# Designing a nanobody against a DUF5678 domain-containing protein

The target is a DUF5678 domain-containing protein from unclassified Candidatus Altiarchaeales.

Target sequence: MTEEFLYFKRHLSELEKRYGGEVIAISDKKVIAHGKDMNKVYEDARTIVGNKHIFVTEIPKEKELLIL

Starting nanobody, numbered sequentially along the chain: EVQLVESGGGLVQPGGSLRLSCAASGRTFSRASMAWFRQAPGQEREFVAGINGSDGSTLYADSVRGRFTNSRDNSKNTLYLQMNSLRAEDTAVYYCAAGAAGGIEDLPDSEIYYYWGQGTLVTVSS

Predicted starting complex, target first:
């Protein structure tokens, strides 16, 4: 498990509230890019951090959290 | 609406081959990690093969390395699993999954995958 994946798991609730329905990129224990399109978010994050490790993930919308 | 739909499962003799397909729809998954998992009756779901969305690198479970080839065609939004030299222990329901792009060591962790298919049954029997 990468440090970025661990960060995502630890902050999942906060990330869902803030970025629900978007894609985020995590590096250095923070969100460094976000948006609607995974390719764009990945490229934006890569531009910011170069060849550092990034973790790019969709964040589910709040309505999906209400489905049990 | 995102869907992953597996196909290509069936009954095959030991030593045979099958090619599984996973058609993705509802969005483009070219930067998503995509993977195959399998579950045999009475067993936990296990990682089979994955492609990392960040760099396109692949990881295989030890039990399938050298026999299975995972690939994808981004123009068709489709993931493939070529399964050769099949054995009885490969019998399982095979699931396609798509999720976060991180490190290659994250691929076996089912928690990175937020979309899953319904599964396709592969039976290897003499």
């Amino acid at each position: 498990m990468t440090e970025e994946f661990l960060y995502f798991k630890r902050h999942l609730s906060e990330l869902e509230k803030r970025y629900g329905g978007e894609v985020i990129a995590i590096s250095d224990k923070k969100v460094i890019a976000h948006g609607k399109d995974m390719n764009k978010v990945y490229e934006d994050a890569r531009t910011i951090v170069g060849n550092k490790h990034i973790f790019v993930t969709e964040i589910p919308k709040e309505k999906e959290l209400l489905i049990l | 609406e995102v869907q992953l739909v597996e196909s290509g499962g069936g009954l095959v003799q030991p030593g045979g081959s099958l090619r599984l397909s996973c058609a993705a729809s509802g969005r483009t998954f070219s930067r998503a990690s995509m993977a195959w998992f399998r579950q045999a009756p009475g067993q936990e779901r296990e990682f089979v093969a994955g492609i990392n969305g960040s760099d396109g690198s692949t990881l295989y479970a030890d039990s399938v390395r050298g026999r299975f080839t995972n690939s994808r065609d981004n123009s068709k939004n489709t993931l493939y699993l070529q399964m050769n030299s099949l054995r009885a222990e490969d019998t399982a329901v095979y699931y396609c999954a798509a999720g976060a792009a991180g490190g290659i060591e994250d691929l076996p962790d089912s928690e990175i995958y937020y979309y899953w298919g319904q599964g396709t049954l592969v039976t290897v029997s003499s």

All structures and outcomes here are computed rather than measured, so real binding may differ.

## CDR3 along the target's strand and N terminus

Does p.Ala101Ile damage the interface, given that the binder's Ala101, in CDR3, forms a backbone-to-backbone hydrogen bond with the target's Val56? No, it is predicted to benefit binding, and this design becomes the parent for what follows. Isoleucine keeps the bond and nestles against the target's Met38, Tyr42 and Val56, although the binder's Ala32 loses contact with Met38. The larger, branched side chain probably covers hydrophobic surface that alanine cannot reach.

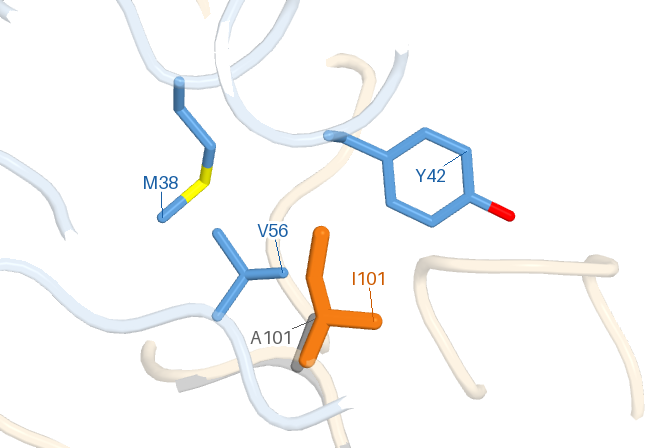
The p.Ala101Ile site with target Met38, Tyr42 and Val56, showing the old side chain in gray, the new one in orange and target residues in blue. Dashes in these pictures mark polar contacts in a single prediction; the description keeps to bonds found in a majority of the models.

Should p.Asp106Glu be considered a gain-of-binding variant? In CDR3, Asp106 rests against the target's Thr2 and Phe5 and hydrogen-bonds to Thr2's side chain and backbone. No, the design is predicted to lose binding, and the parent stays. Glutamate bonds to the target's Thr2 and His53 and touches Phe55, but gives up Phe5 and the backbone bond. Here the extra carbon seems to carry the acid out of position.

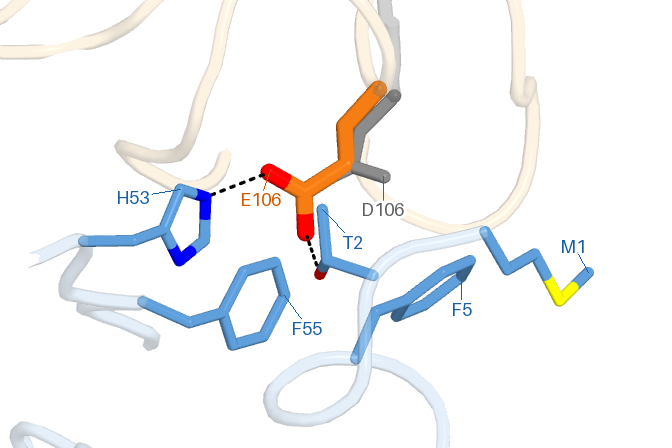
A close-up of p.Asp106Glu with target Thr2, Phe5, His53 and Phe55.

Is binding diminished by p.Ile101Tyr + p.Ile112Thr? Ile101 holds the contacts it has just gained, while Ile112, also in CDR3, lies against the target's Phe5 and Phe55. Yes, predicted binding is greatly diminished, and the pair is dropped. The model cannot place this nanobody reliably. Tyrosine may be too bulky, or threonine too small and polar for an aromatic patch, but the effects cannot be separated.

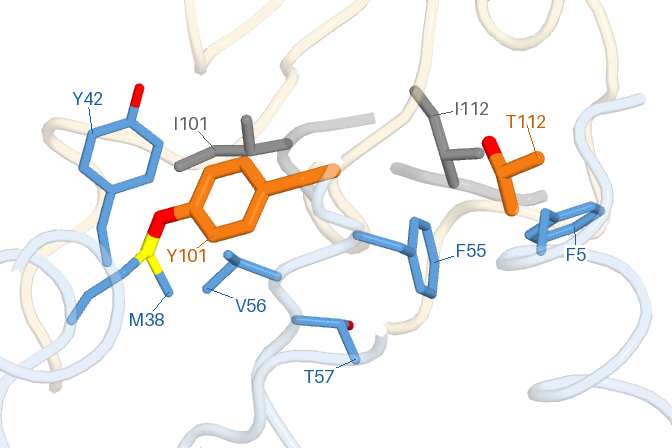
The p.Ile101Tyr + p.Ile112Thr sites with target Phe5, Met38, Tyr42, Phe55 and Val56.

Does p.Gly102Lys + p.Tyr115Phe gain or lose affinity? In CDR3, Gly102 only grazes the target's Ile54 and Phe55, while Tyr115 leans on Glu58 and hydrogen-bonds to it. It loses a great deal of predicted affinity and is discarded. No dependable binding arrangement emerges. Phenylalanine lacks tyrosine's hydrogen-bonding hydroxyl, and lysine might crowd a spot suited to glycine; either could be responsible.

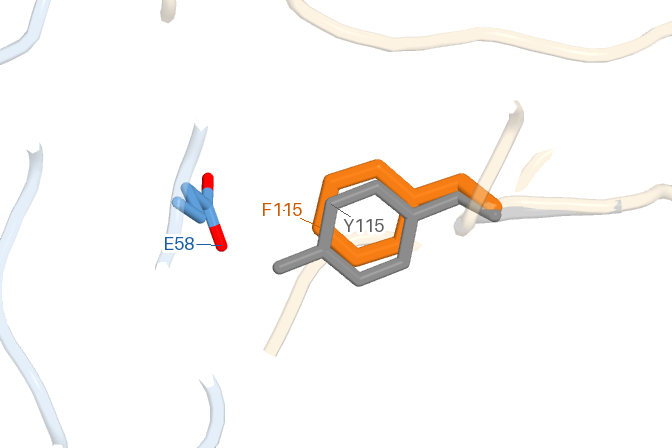
The p.Tyr115Phe site with target Glu58, the variant laid onto the parent's pose.

Can p.Asp109Phe + p.Tyr114Glu be regarded as beneficial? These CDR3 residues touch the target's Phe5 and Glu58, respectively. No, the pair is predicted to be detrimental and is not kept. Phe109 meets the target's Met1 and Phe5, and Glu114 hydrogen-bonds to Thr57 and the Glu58 backbone. Elsewhere, the binder's Glu105 and Glu111 pick up contacts while its Arg31 loses the target's Met38. Trading an aromatic ring for an acid beside Glu58 may outweigh the gains, though neither mutation is tested alone.

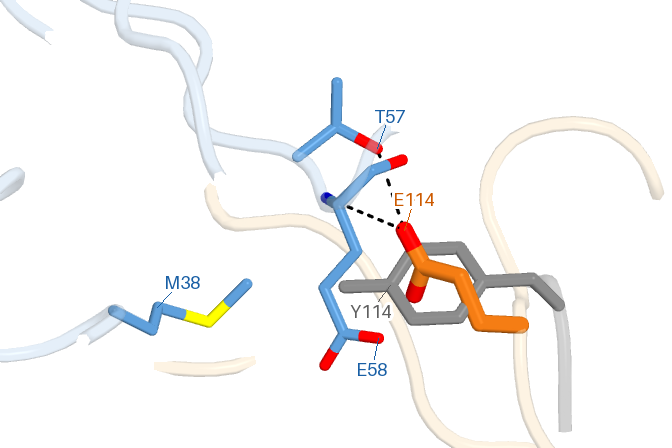
A close-up of p.Tyr114Glu with target Met38, Thr57 and Glu58.

## The target's helical face and N terminus

Would p.Arg31Gly + p.Ser110Tyr harm the interface? Arg31, in CDR1, lies across the target's helical Met38, Asn39 and Tyr42, whereas Ser110, in CDR3, has no lasting contact. Yes, binding is expected to suffer badly, so the parent stands. Gly31 merely brushes the target's Met38 and Asn39, Tyr110 finds no stable partner, and the binder's Asp106 slips off the target's Phe5. Losing arginine's long side chain is a plausible cause, though tyrosine may contribute.

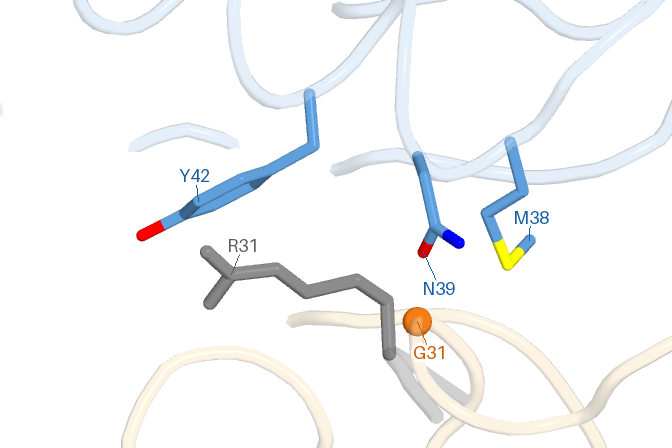
A close-up of p.Arg31Gly with target Met38, Asn39 and Tyr42.

Is p.Arg31Gly + p.Asp106Thr a gain-of-binding variant? It replaces both the arginine on the target's helix and the aspartate bonded to the target's Thr2. No, the predicted loss is large, and the design is set aside. Its position on the target is uncertain. Weakening separate anchors together may be too much, but threonine's share is unknown.

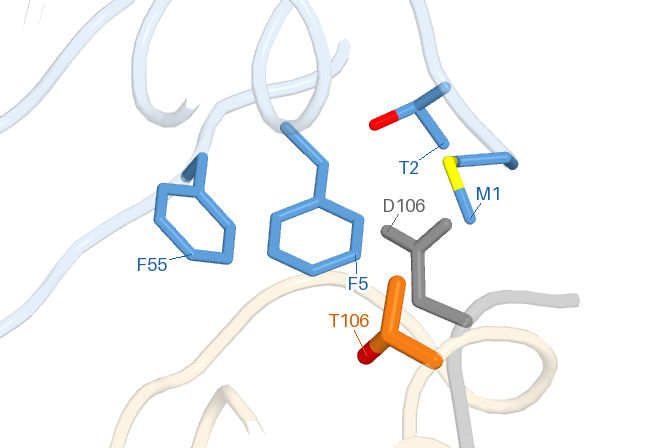
A close-up of p.Asp106Thr with target Met1, Thr2, Phe5 and Phe55.

Does p.Arg31Lys, which keeps the positive charge beside the target's Met38, Asn39 and Tyr42, diminish binding? Yes, modelled binding is diminished, and arginine stays. Lysine retains the target's Asn39 and Tyr42 and forms a salt bridge with Glu43, but misses Met38. Charge alone appears insufficient; arginine's broad, flat tip may cover this helix better.

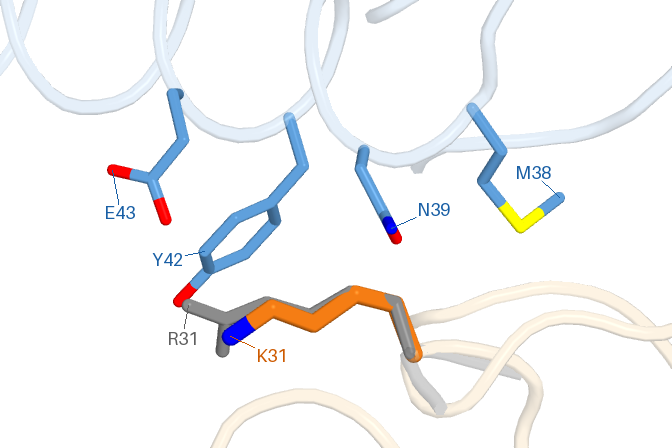
A close-up of p.Arg31Lys with target Met38, Asn39, Tyr42 and Glu43.

Does affinity rise or fall with p.Glu105Thr, at a CDR3 residue that rests on the target's Thr2? Predicted affinity falls sharply, and the mutation is dropped. The model finds no convincing placement for the binder. The original contact is too modest to explain this, though a shorter, branched, uncharged residue might alter the loop's shape.

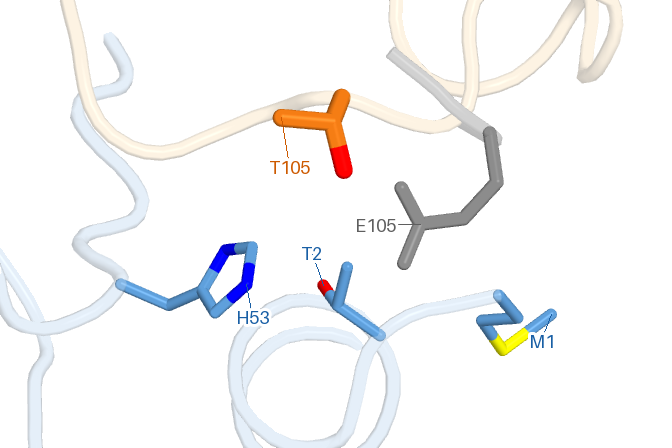
The p.Glu105Thr site with target Met1, Thr2 and His53, the variant laid onto the parent's pose.

Is p.Asp106Asn helpful for engaging the target, where aspartate touches Phe5 and bonds to Thr2's side chain and backbone? No, it is computed to be detrimental and goes no further. Asparagine keeps a hydrogen bond to the target's Thr2 but loses the backbone bond and Phe5, while the binder's Arg31 gains a bond to the target's Asn39. Since the size is nearly unchanged, the charged carboxylate probably matters.

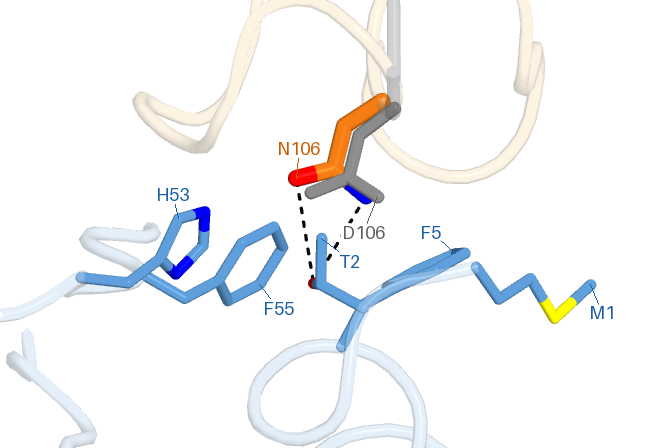
A close-up of p.Asp106Asn with target Thr2, Phe5, His53 and Phe55.

## Contacts across the CDR loops

Is the interface damaged by p.Ala32Phe, at a CDR1 position now only skimming the target's Met38? No, binding is expected to benefit, and this becomes the new parent. The ring settles against the target's Met38 and Glu58, and the binder's Arg31 gains a hydrogen bond to the target's Asn39. Phenylalanine likely fills vacant space between helix and strand.

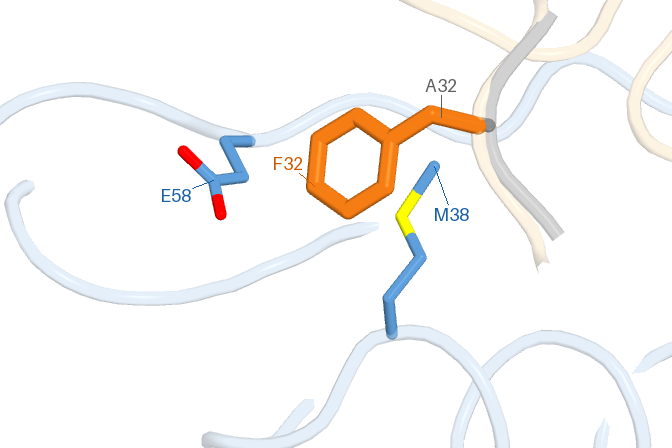
A close-up of p.Ala32Phe with target Met38 and Glu58.

With Phe32 in the binder, does p.Asp106Glu count as a gain of binding? Aspartate still holds the target's Thr2 and Phe5. No, the design loses predicted binding and is not adopted. Glutamate bonds to the target's Thr2 and His53, and the binder's Gly103 adds a backbone bond to that histidine. These apparently do not compensate for again losing Phe5 and the Thr2 backbone.

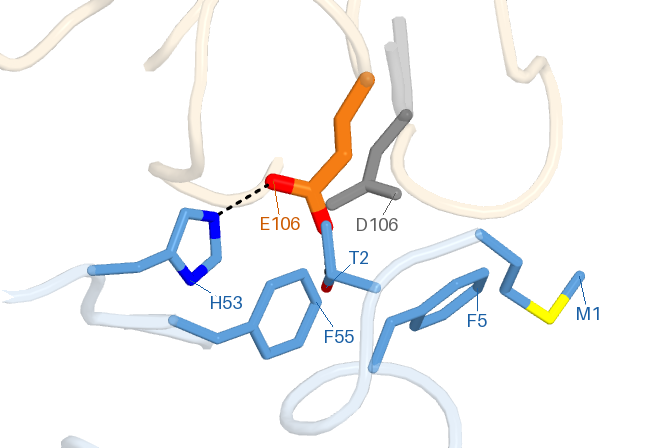
The p.Asp106Glu site in the Phe32 parent, with target Thr2, Phe5, His53 and Phe55.

Is binding reduced by p.Ala100Leu + p.Tyr114Leu? In CDR3, Ala100 sits against the target's Phe55 and Thr57, while Tyr114 lies along Glu58 and bonds to its backbone. Yes, the predicted reduction is severe, and the parent is retained. No trustworthy complex results. Leucine may overfill alanine's space, and it cannot make tyrosine's side-chain hydrogen bond, but neither effect is isolated.

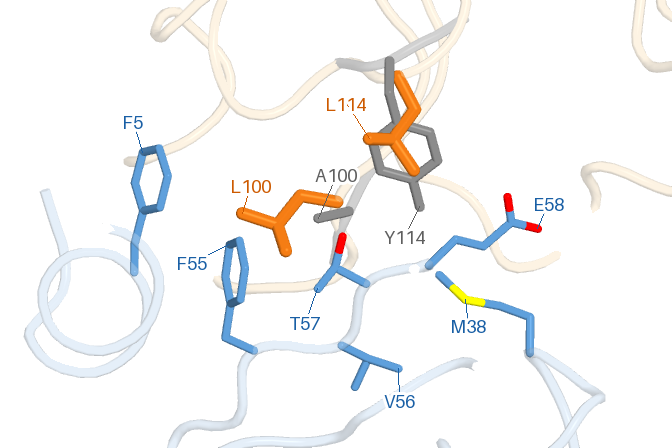
The p.Ala100Leu + p.Tyr114Leu sites with target Phe55, Thr57 and Glu58, the variant laid onto the parent's pose.

Does p.Asp106Asn gain or lose affinity in this parent, where aspartate has the same hold on the target's Thr2 and Phe5? It is predicted to lose affinity, so aspartate remains. Asparagine now makes only glancing contact with the target's Met1, Thr2 and Phe5, further suggesting that a neutral amide is a poor substitute for the acid.

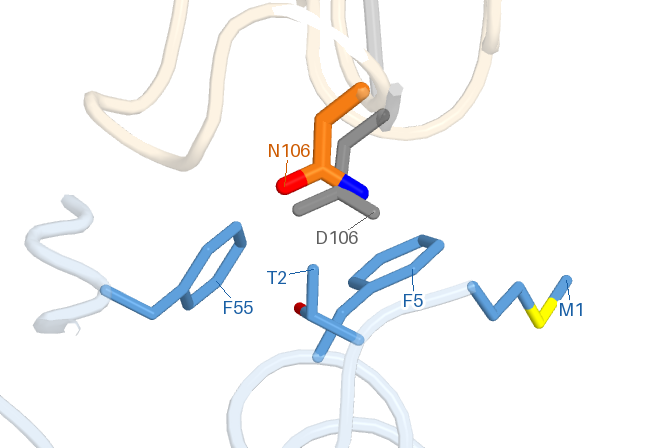
The p.Asp106Asn site in the Phe32 parent, with target Met1, Thr2, Phe5 and Phe55.

Can p.Thr28Ser + p.Ser54Asp be regarded as beneficial? Thr28, in CDR1, has no persistent target contact, and Ser54, in CDR2, touches the target's Tyr42. Yes, the pair is predicted to be beneficial, and both mutations enter the parent. Asp54 hydrogen-bonds to the target's Tyr42 through backbone and side chain and forms a salt bridge with Arg46. Ser28 stays disengaged, and the binder's Arg31 loses its Met38 contact and Asn39 bond on the target. The new charge pairing is the likeliest explanation, although Asp54 is not tested alone.

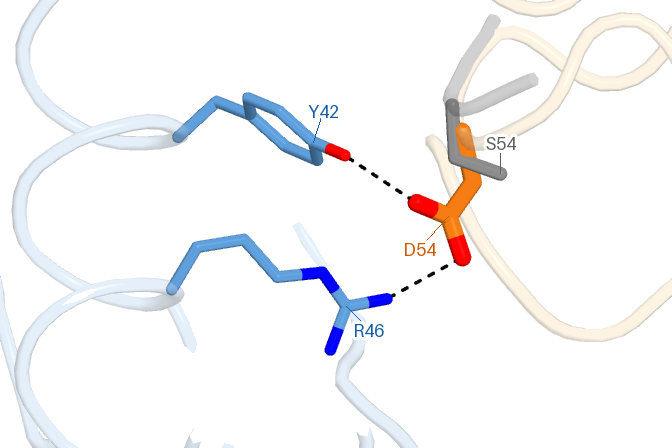
A close-up of p.Ser54Asp with target Tyr42 and Arg46.

## CDR3 around the target's Phe5, Phe55 and Glu58

Does p.Asp106Glu + p.Tyr114Arg hurt the interface, replacing the residues bonded to the target's Thr2 and the Glu58 backbone? No, predicted binding holds about level, and the parent is unchanged. This time Glu106 reproduces aspartate's contacts, while Arg114 lies against the target's Glu58 and Pro60 without the backbone bond. The binder's Glu105 and Ile112 lose the target's Thr2 and Phe55, respectively. Glutamate's fit seems to depend on its surroundings, though arginine cannot be singled out as the reason.

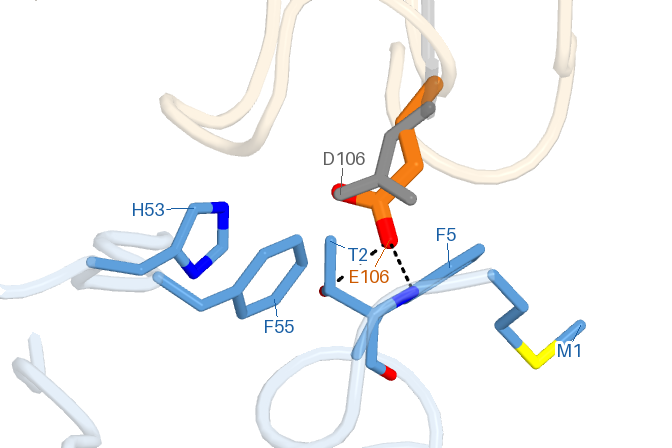
A close-up of p.Asp106Glu with target Thr2, Phe5, His53 and Phe55.

Should p.Ile112Trp, at the residue lying against the target's Phe5 and Phe55, be considered a gain of binding? No, it loses much of its predicted binding and is discarded. Tryptophan touches the same phenylalanines, so the contacts do not explain the drop. The site may need isoleucine's particular size and shape.

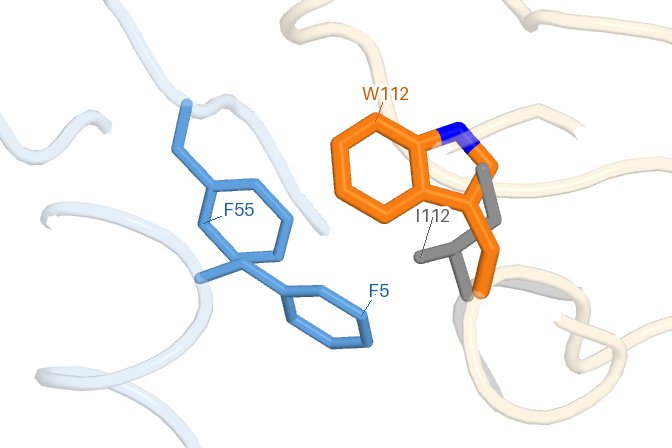
A close-up of p.Ile112Trp with target Phe5 and Phe55.

Is binding diminished in the p.Gly102Tyr + p.Tyr115Met variant? Gly102 lightly brushes the target's Ile54 and Phe55, and Tyr115 still bonds to Glu58. Yes, modelled binding is heavily diminished, and neither mutation is kept. The binder has no well-defined placement. As with the earlier pair here, glycine gives way to bulk while the tyrosine hydroxyl disappears, leaving the cause unresolved.

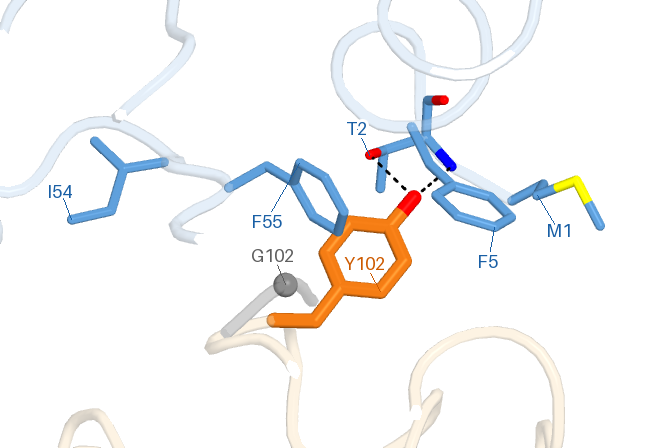
A close-up of p.Gly102Tyr with target Phe5, Ile54 and Phe55.

Does p.Glu111Asp gain or lose affinity, shortening the CDR3 side chain that forms a salt bridge with the target's Lys9? Neither; predicted affinity is roughly conserved, and the parent keeps glutamate. Aspartate makes the same bridge, probably because the flexible lysine can reach either acid.

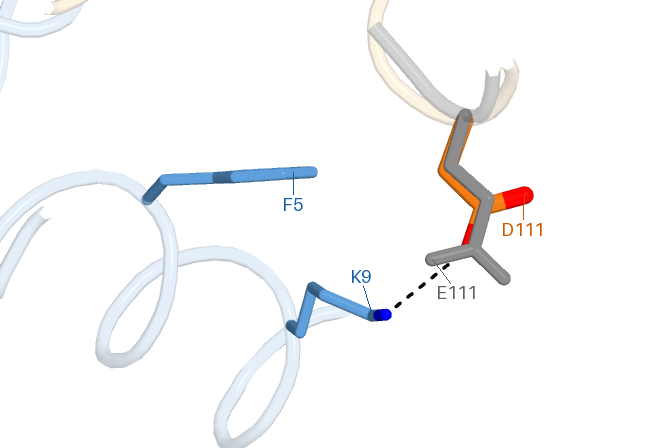
A close-up of p.Glu111Asp with target Phe5 and Lys9.

## What this target wants from a binder

The best design carries p.Thr28Ser + p.Ala32Phe + p.Ser54Asp + p.Ala101Ile. It is predicted to bind far better than the starting nanobody, with a confidently modelled interface.

Final sequence: EVQLVESGGGLVQPGGSLRLSCAASGRSFSRFSMAWFRQAPGQEREFVAGINGDDGSTLYADSVRGRFTNSRDNSKNTLYLQMNSLRAEDTAVYYCAAGAIGGIEDLPDSEIYYYWGQGTLVTVSS

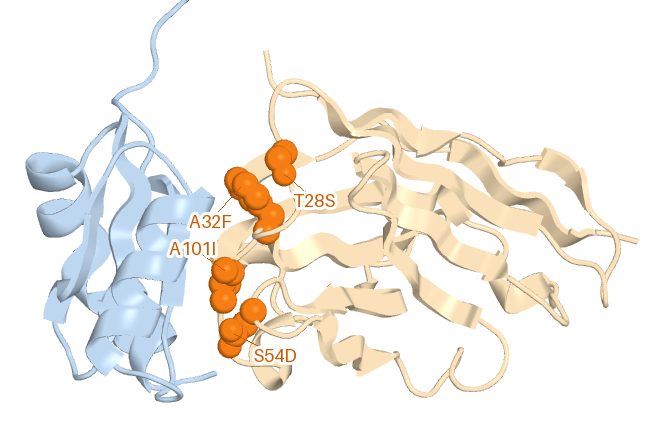
The final complex, with the target in pale blue, the binder in pale orange and side chains that differ from the start as orange spheres.

The predictions favor well-fitted hydrophobic side chains: binder Ile101 against the target's Met38, Tyr42 and Val56, binder Phe32 between the target's Met38 and Glu58, and binder Ile112 on the target's Phe5 and Phe55.

Around these, they favor acids on the binder: Asp54 facing the target's Arg46, Asp106 at its Thr2, and either acid at binder position 111 for its Lys9. Binder Arg31 suits the target's helix, where it ends up pairing with Glu43, while binder Arg27, Tyr114 and Tyr115 surround the target's Glu58.

On the binder, the predictions argue against tryptophan at 112, threonine at 105, lysine at 31, and asparagine or a lone change to glutamate at 106. Enlarging Ala100 or Gly102, or replacing Tyr115, also looks risky, though that evidence comes only from paired mutations.